The site considered here poses a mixed chemical problem: a binder has to cover nonpolar side chains on a helix, find hydrogen-bond partners for the backbone of a neighbouring strand, and accommodate the charged groups scattered around both. The target is a ribosomal protein eL8/eL30/eS12/Gadd45 domain-containing protein from Halolactibacillus alkaliphilus, and the binder is a nanobody.

Target sequence: MSNEQKILNLVGLATRARCAVFGEDQILKTIRNKEAKLVLLASDIGANTGKTLTDKSIYYGIPCRTFVEEAQLSQAVGKSRRVAVAITDAGFAKKMLSLLD

Starting nanobody: QVQLVETGGGLVQAGGSLRLSCAASGSTSSVAAMGWFRQAPGKEREFVATIRRSDGSTYYADSVKGRFTISRDNGKNMVYLQMHSLKPEDTAIYYCAAIQPDSRRKYSTKFYWGQGTQVTVSS

Here is the predicted structure of the unmutated complex.
Amino acid sequence: MSNEQKILNLVGLATRARCAVFGEDQILKTIRNKEAKLVLLASDIGANTGKTLTDKSIYYGIPCRTFVEEAQLSQAVGKSRRVAVAITDAGFAKKMLSLLD
Amino acid sequence: QVQLVETGGGLVQAGGSLRLSCAASGSTSSVAAMGWFRQAPGKEREFVATIRRSDGSTYYADSVKGRFTISRDNGKNMVYLQMHSLKPEDTAIYYCAAIQPDSRRKYSTKFYWGQGTQVTVSS
């Protein structure tokens, strides 16, 4: 199993465990209040949203990564049009980062 | 790469002040922000403050607003954390961080960390 598929499986698990937050405004809230432990972006995210989330992640000291396209991210969480996710559990975030890095 | 050295930690009584310094060296041209994080025993590392390199904009954790001030040295890769009105709950190892875009991936961040400096606030 590829690292990308392992991460997608973890994102699915985190979503079911209520440890994943979607939507730009909600993700920004989790960044500002330090609930976000990792921000994951689809590689084909739009430039404005990608820049906004990356800049805020830098400012608040949150790890930020791109990896797969929107279609793969959406499929992993059983939704459509998901270009970004904030992982709010440190355990999930630590495991995902070890696979990304 | 980027190397970071923190100084200025120590023991101080509650209500006291300390100033931490961080010197960045190496390949620093891509550093977008520098900041301070802290980690108390048995707790996760937590954000304290950042300063954006391009315009000097600052951001603080709510727990330190009004008591801590982050600043930078003009023309050098030096960042400071001035801490006032210190409380026992501020006791932690304080880490300097340099944060930059990851050159290998668009919209990704890379962190460099210092070794940390201990701050202990006694009652």

All structures and binding outcomes here are computed, and none has been measured. Numbering runs sequentially along each chain, not by an antibody scheme. Every edit is to the binder, and each variant is built on and compared with the reference, the best design up to that point.

The first variant combines Thr28 to Ile, Gln100 to Ala and Lys106 to Leu. Thr28 in CDR1 and Gln100 in CDR3 have no steady target contact, while Lys106 in CDR3 hydrogen-bonds through its backbone to target Thr66. Predicted affinity is essentially unaltered, and the reference stays. Ile28 and Ala100 also stay clear of the target, and Leu106 keeps the backbone bond, which plausibly needs no particular side chain.

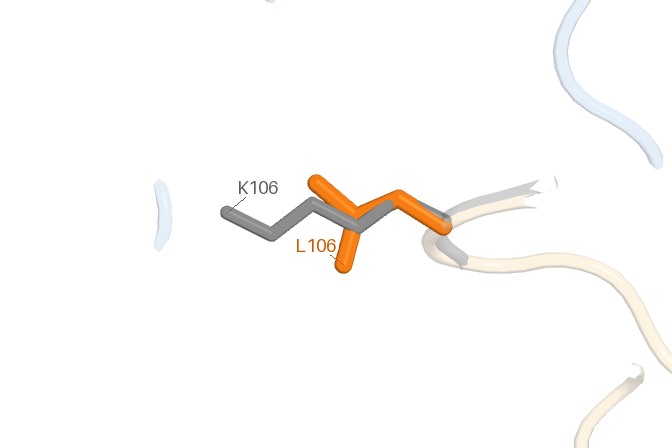
Lys106 to Leu, with the old side chain gray and the new one orange; target residues, blue in these close-ups, are too distant to be drawn here. Here and below, any dashes link polar atoms that lie close in one sampled model; the text goes by what most predictions agree on, which may be fewer bonds.

Phe111 to Ile alters a CDR3 residue that rests on the target loop of Gly61, Ile62 and Pro63. The variant is predicted to be far looser than the reference. It yields no reliable pose, so its contacts cannot be read. A flat ring probably covers this loop in a way that a shorter, branched side chain cannot.

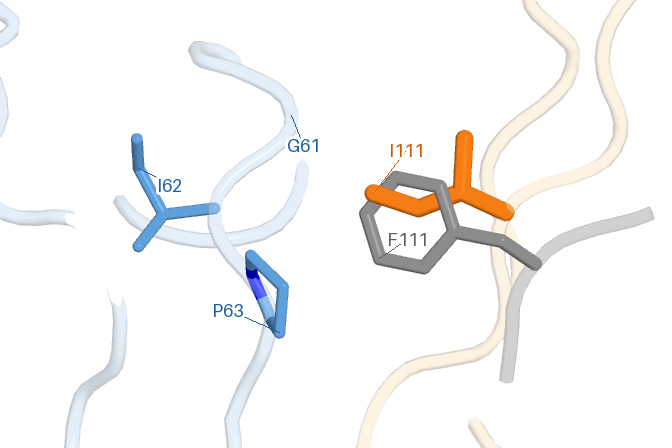
Phe111 to Ile, beside target Gly61, Ile62 and Pro63.

Tyr107 to Ser changes the CDR3 side chain lying against target Leu41, Ile45, Gly50, Lys51 and Thr66. This variant shows much poorer predicted binding, and its position on the target is uncertain. Serine keeps a hydroxyl but presumably leaves empty the space that the ring fills.

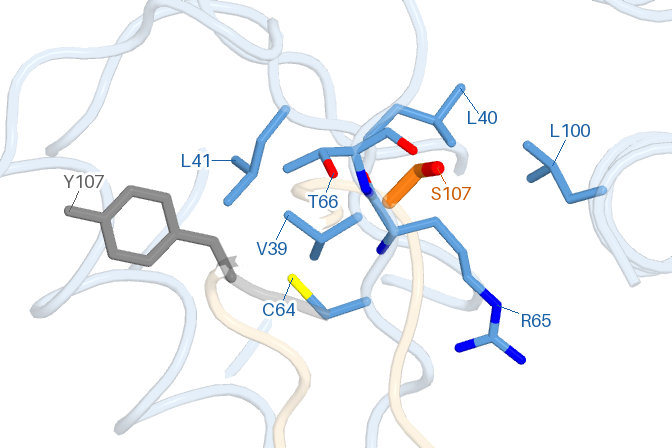
Tyr107 to Ser, laid onto the reference pose, near target Leu41, Cys64, Arg65 and Thr66.

Ala32 to Phe, Ser57 to Arg and Phe111 to Asp come together. Ala32 in CDR1 only grazes target Ile58, Ser57 in CDR2 has no lasting contact, and Phe111 covers target Gly61 to Pro63. Modelled binding under these edits is severely impaired, with no dependable pose. A carboxylate against a nonpolar loop is a likely cause, but the edits cannot be separated.

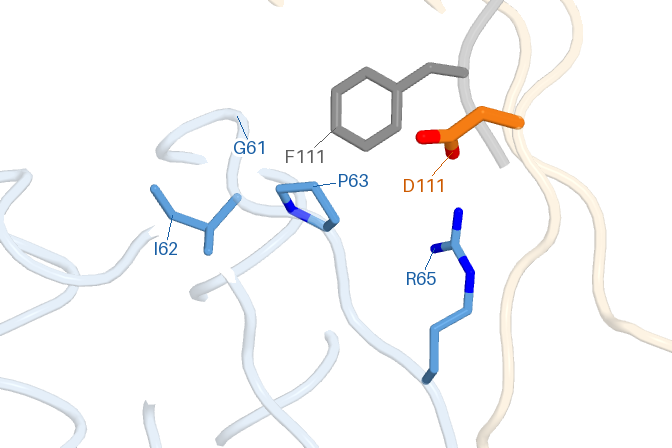
Phe111 to Asp, beside target Gly61, Ile62, Pro63 and Arg65.

Ser108 to Val edits a CDR3 residue that touches target Arg65 and hydrogen-bonds to the backbone of target Thr66. With this edit applied, binding is expected to stay about flat, so the reference is kept. Valine still meets Arg65 but cannot make the hydrogen bond. Binder Arg105 also loses its bond to the backbone of target Leu100, while binder Tyr107 gains contact with target Thr54. The added packing may offset the polar losses.

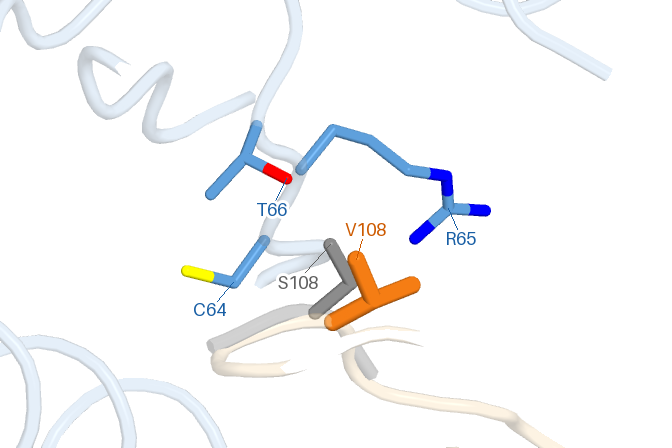
Ser108 to Val, beside target Cys64, Arg65 and Thr66.

Tyr107 to Met replaces the ring that meets target Leu41, Ile45, Gly50, Lys51 and Thr66. Predicted affinity is heavily compromised, and no credible pose emerges. Methionine is long and nonpolar, so hydrophobicity alone seems insufficient; the breadth and rigidity of the ring may matter.

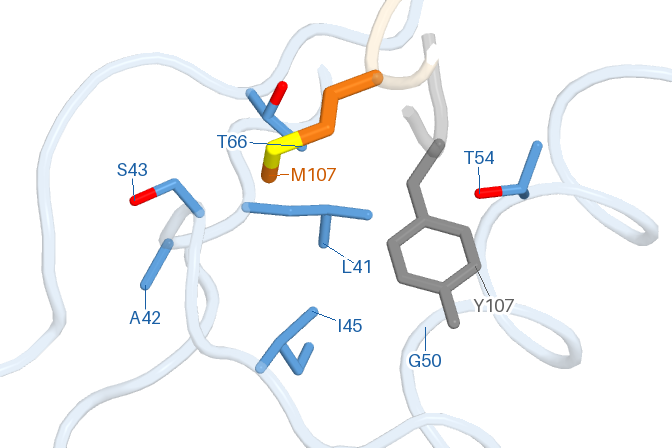
Tyr107 to Met, laid onto the reference pose, near target Leu41, Ile45, Gly50, Thr54 and Thr66.

Thr109 to Phe falls where CDR3 meets the target strand. The threonine touches target Ile58 and Cys64, hydrogen-bonds through its backbone to Cys64 and Arg65, and offers its hydroxyl to the Cys64 backbone. The variant is predicted to be tighter and becomes the reference. Phenylalanine gives up the hydroxyl bond but keeps the backbone bonds and extends the packing to target Thr54 and Ser57, which may explain the gain.

The pose also shifts. Binder Glu44 and Arg45 engage target Lys34, and binder Tyr107 bonds to the backbone of target Ala47. Meanwhile binder Phe47 leaves target Tyr60, and binder Thr50 leaves target Tyr59.

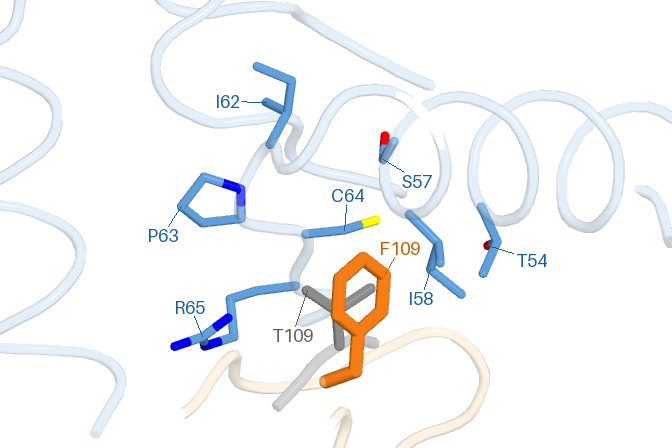
Thr109 to Phe, among target Thr54, Ser57, Ile58, Cys64 and Arg65.

Ala32 to Lys, Lys106 to Pro and Phe109 to Thr are made together. In this reference Ala32 has no steady contact, Lys106 has its backbone bond to target Thr66, and Phe109 lies against target Thr54, Ser57, Ile58 and Cys64. The variant shows better predicted binding and takes over as the reference, carrying all three edits forward.

Lys32 forms a salt bridge with target Asp55 and lies against Ile58, although it is also near the like charge of target Lys51. Pro106 keeps the backbone bond and may stiffen CDR3. The restored Thr109 regains its hydroxyl bond to the Cys64 backbone and adds one to Arg65. The pose moves again, returning binder Thr50 and Arg52 to target Tyr59 and breaking the contacts of binder Glu44 and Arg45 with target Lys34. The salt bridge is an attractive explanation, but no single edit can be credited.

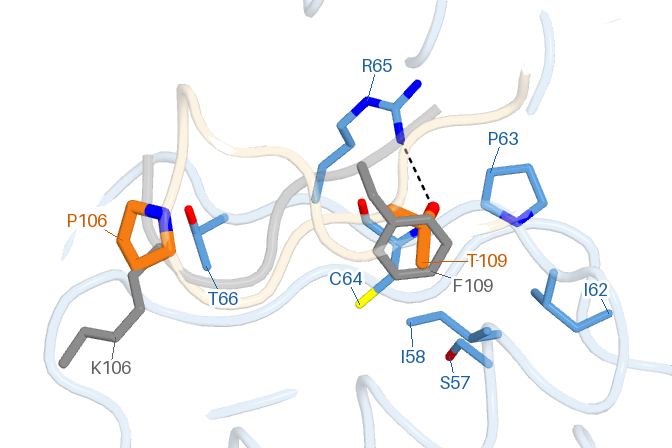
Phe109 to Thr and Lys106 to Pro, with target Ile58, Cys64, Arg65 and Thr66.

Pro101 to Leu changes a CDR3 residue that now sits against target Ile58. Computed binding under this edit is impaired, and proline stays. Leucine still touches Ile58, but the salt bridge from binder Lys32 to target Asp55 disappears. Proline may hold the loop in a shape that lets the nearby lysine reach its partner.

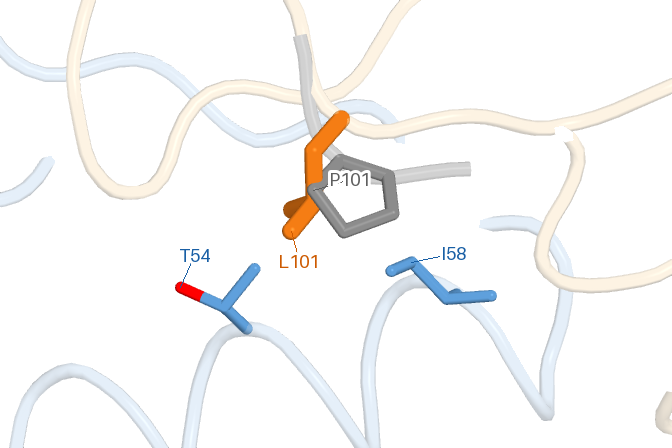
Pro101 to Leu, beside target Thr54 and Ile58.

Tyr107 to Trp edits a residue that currently meets target Ile45, Gly50, Lys51 and Thr66 and hydrogen-bonds through its backbone to Thr54. If this edit is applied, binding is expected to go down. The indole also reaches target Leu41 and Ala47, but the Thr54 bond is gone, as is the side-chain bond from binder Thr109 to target Arg65. The larger ring may fit only by displacing its own loop.

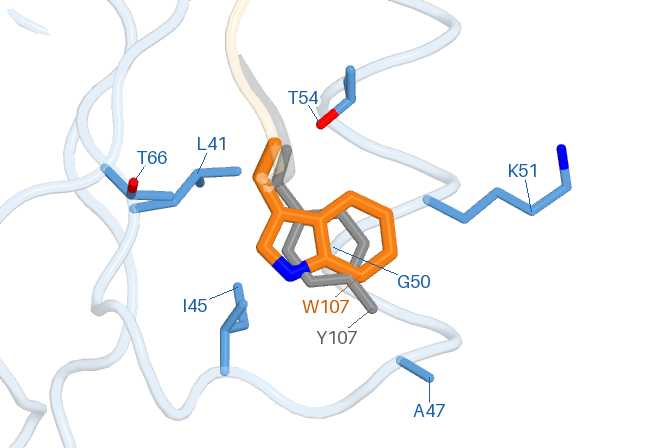
Tyr107 to Trp, among target Leu41, Ile45, Ala47, Gly50, Lys51, Thr54 and Thr66.

Lys32 to Ser alters the residue that pairs with target Asp55, touches Ile58 and lies near Lys51. Predicted affinity is badly compromised, and the binder cannot be placed with confidence. Serine has neither the charge nor the reach of lysine. This reference therefore seems to depend on Lys32, even though earlier designs adopt a pose with alanine there.

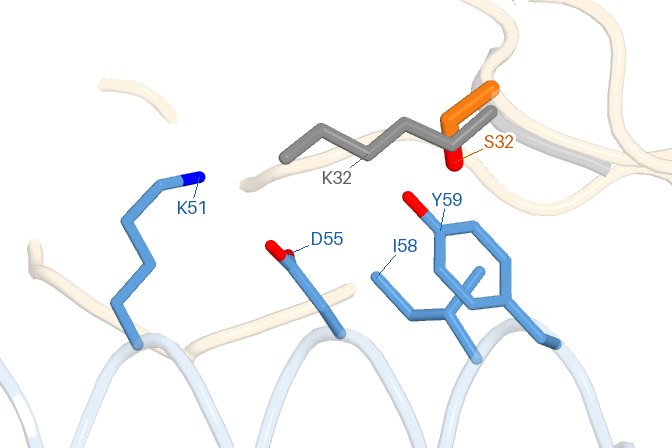
Lys32 to Ser, laid onto the reference pose, near target Lys51, Asp55, Ile58 and Tyr59.

Ser103 to Pro concerns a CDR3 position with no steady target contact. The variant is predicted to be tighter, and it becomes the reference. Proline does not engage the target either, so the contacts do not explain the gain. One possibility is that restricting the backbone favors the bound shape of the loop.

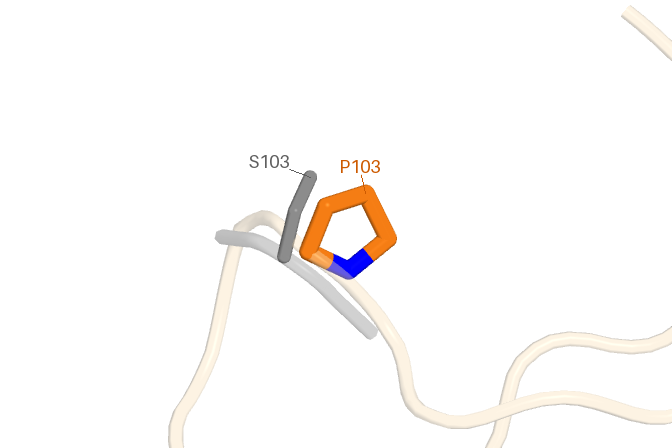
Ser103 to Pro, with no target residue near enough to be drawn.

Ile99 to Thr changes a CDR3 side chain that leans on target Ile58. This variant shows far poorer predicted binding and has no trustworthy pose, so Ile99 stays. Threonine keeps the branching but is smaller and polar, which probably suits the hydrocarbon surface of Ile58 badly.

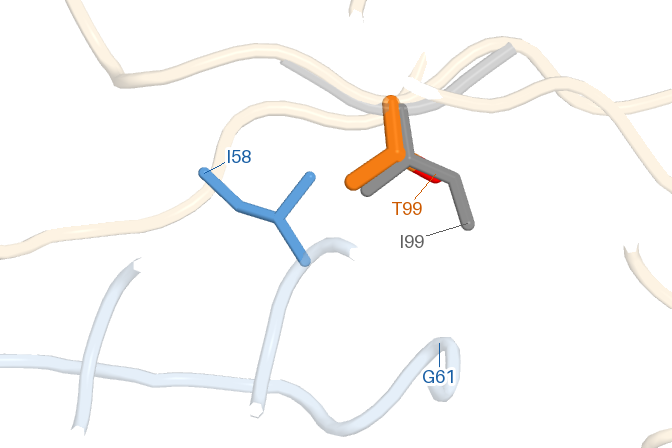
Ile99 to Thr, beside target Ile58 and Gly61.

Phe111 to Leu returns to the ring lying over target Gly61, Ile62 and Pro63. Modelled binding under this edit is greatly impaired, and the pose is unresolved. Taken with the isoleucine result, this suggests that the loop calls for a flat aromatic face. Glycine leaves backbone exposed for such a face, and proline often stacks against one.

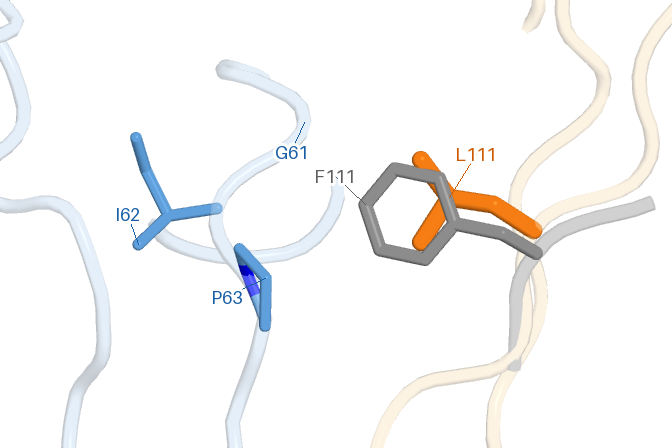
Phe111 to Leu, beside target Gly61, Ile62 and Pro63.

Another variant joins Tyr59 to Asp, Tyr107 to Phe and Ser108 to Lys. Binder Tyr59 in CDR2 rests on the target's own Tyr59 and Tyr60, Tyr107 sits between target Ile45, Gly50, Lys51 and Thr66, and Ser108 only brushes target Thr54 and Cys64 to Thr66. If these edits are applied, binding is expected to fall steeply. No convincing pose results. Lost aromatic packing at position 59, or a lysine near target Arg65, could be responsible, so the result does not show whether Tyr107 needs its hydroxyl.

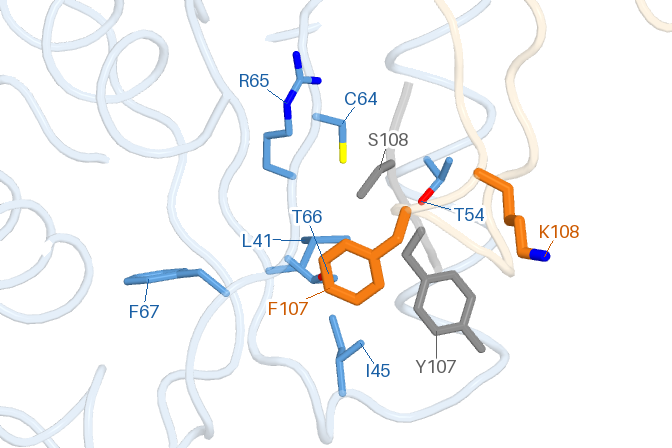
Tyr107 to Phe and Ser108 to Lys, laid onto the reference pose, near target Leu41, Ile45, Thr54, Arg65 and Thr66.

Ser57 to Leu edits a CDR2 residue that stands clear of the target. Predicted affinity is about unaltered, and the reference stays. Leucine finds no steady partner either. A salt bridge between binder framework Glu44 and target Lys94 is lost, which suggests that this pairing contributes little.

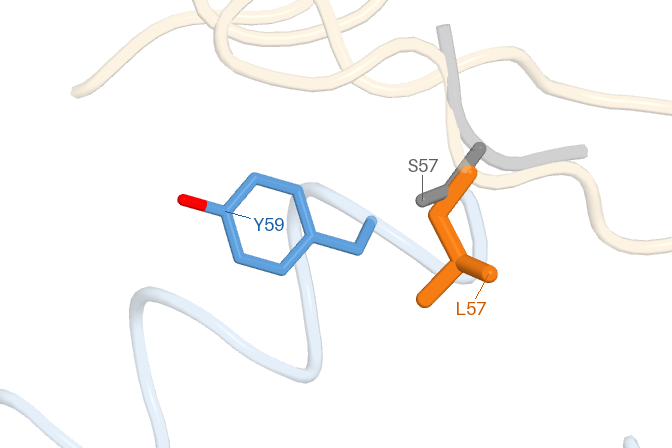
Ser57 to Leu, near target Tyr59.

Tyr59 to Arg, Pro101 to Ile and Arg105 to Tyr are combined. Binder Tyr59 lies on target Tyr59 and Tyr60, and Pro101 on target Ile58. Arg105 in CDR3, though close to target Arg65, pairs with target Asp101 and bonds to the backbone of Leu100. The variant is predicted to be much looser than the reference.

In a shifted pose, Arg59 retains only target Tyr59, Ile101 loses touch with the target, and Tyr105 trades the polar contacts for packing on target Thr66. Binder Lys32 also leaves target Asp55 and Ile58. New packing by binder Phe37, Phe47 and Tyr107 apparently does not compensate, though the loss cannot be assigned to one edit.

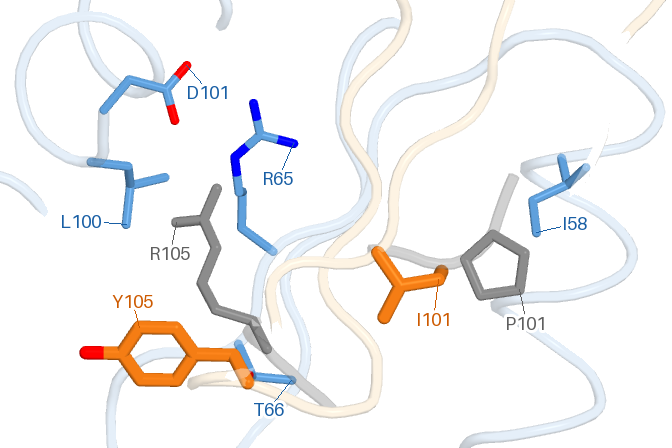
Arg105 to Tyr and Pro101 to Ile, with target Ile58, Arg65, Thr66, Leu100 and Asp101.

Arg52 to Tyr changes a CDR2 residue that lies against target Tyr59, near the like charge of target Lys56. This variant shows much poorer predicted binding. Tyrosine keeps the Tyr59 contact and removes the charge proximity, but the salt bridges from binder Lys32 to target Asp55 and from binder Glu44 to target Lys94 both vanish. Arginine may help set the binder's position on the helix in a way that outweighs any repulsion.

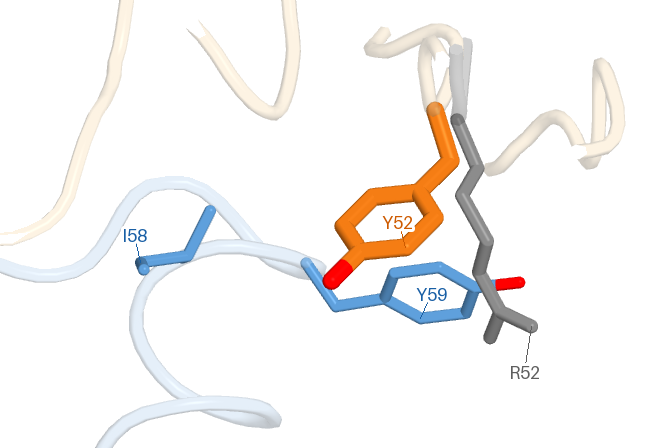
Arg52 to Tyr, beside target Ile58 and Tyr59.

Tyr107 to Glu edits the residue that packs with target Ile45, Gly50, Lys51 and Thr66 and bonds through its backbone to Thr54. Computed binding under this edit is severely impaired, and no firm pose is found. Despite the nearby Lys51, the site appears to need a ring, and a carboxylate would be costly to bury there.

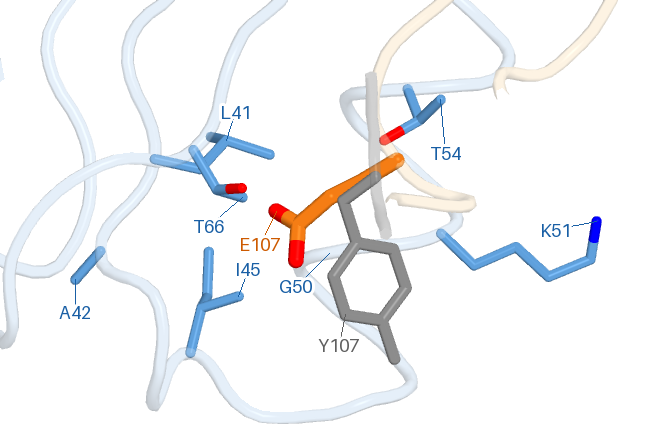
Tyr107 to Glu, laid onto the reference pose, near target Leu41, Ile45, Gly50, Lys51, Thr54 and Thr66.

The best design overall is the reference established by Ser103 to Pro. It differs from the start by Ala32 to Lys, Ser103 to Pro and Lys106 to Pro, with position 109 back at threonine. It is predicted to bind far better than the starting nanobody, and its modelled interface is moderately confident.

Final sequence: QVQLVETGGGLVQAGGSLRLSCAASGSTSSVKAMGWFRQAPGKEREFVATIRRSDGSTYYADSVKGRFTISRDNGKNMVYLQMHSLKPEDTAIYYCAAIQPDPRRPYSTKFYWGQGTQVTVSS

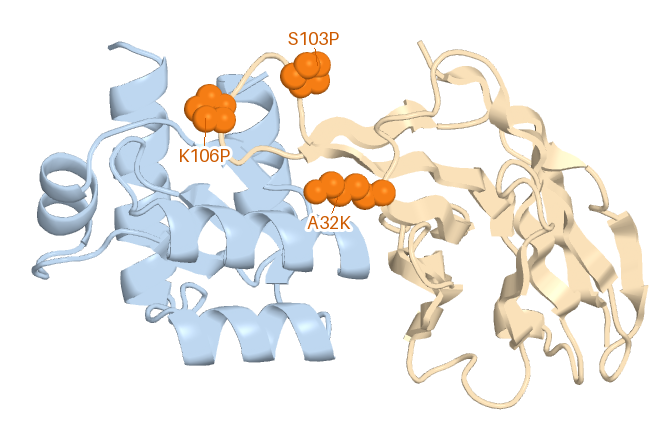
The whole final complex, with the target pale blue, the binder pale orange and the side chains that differ from the start as orange spheres.

Against this target, the predictions favor aromatic residues at two CDR3 positions: tyrosine at 107, against target Ile45, Gly50, Lys51 and Thr66, and phenylalanine at 111, over target Gly61 to Pro63. Between them, position 109 pairs its backbone with target Cys64 and accepts either threonine or phenylalanine. Along the target helix, they favor nonpolar Ile99 and Pro101 against Ile58, Lys32 reaching Asp55, and Arg52 against Tyr59. Binder Tyr59 and Arg105 are worth retaining, although they are edited only in combinations. Proline is favored at 103, perhaps for loop shape, and is compatible at 106.

The predictions argue against small, flexible, acidic or oversized replacements at binder position 107, aliphatic ones at 111, a polar residue at 99, and edits that disturb the Lys32 salt bridge. They give little reason to add hydrophobic side chains at binder positions 28, 57 or 108, where the variants tried leave expected binding about the same.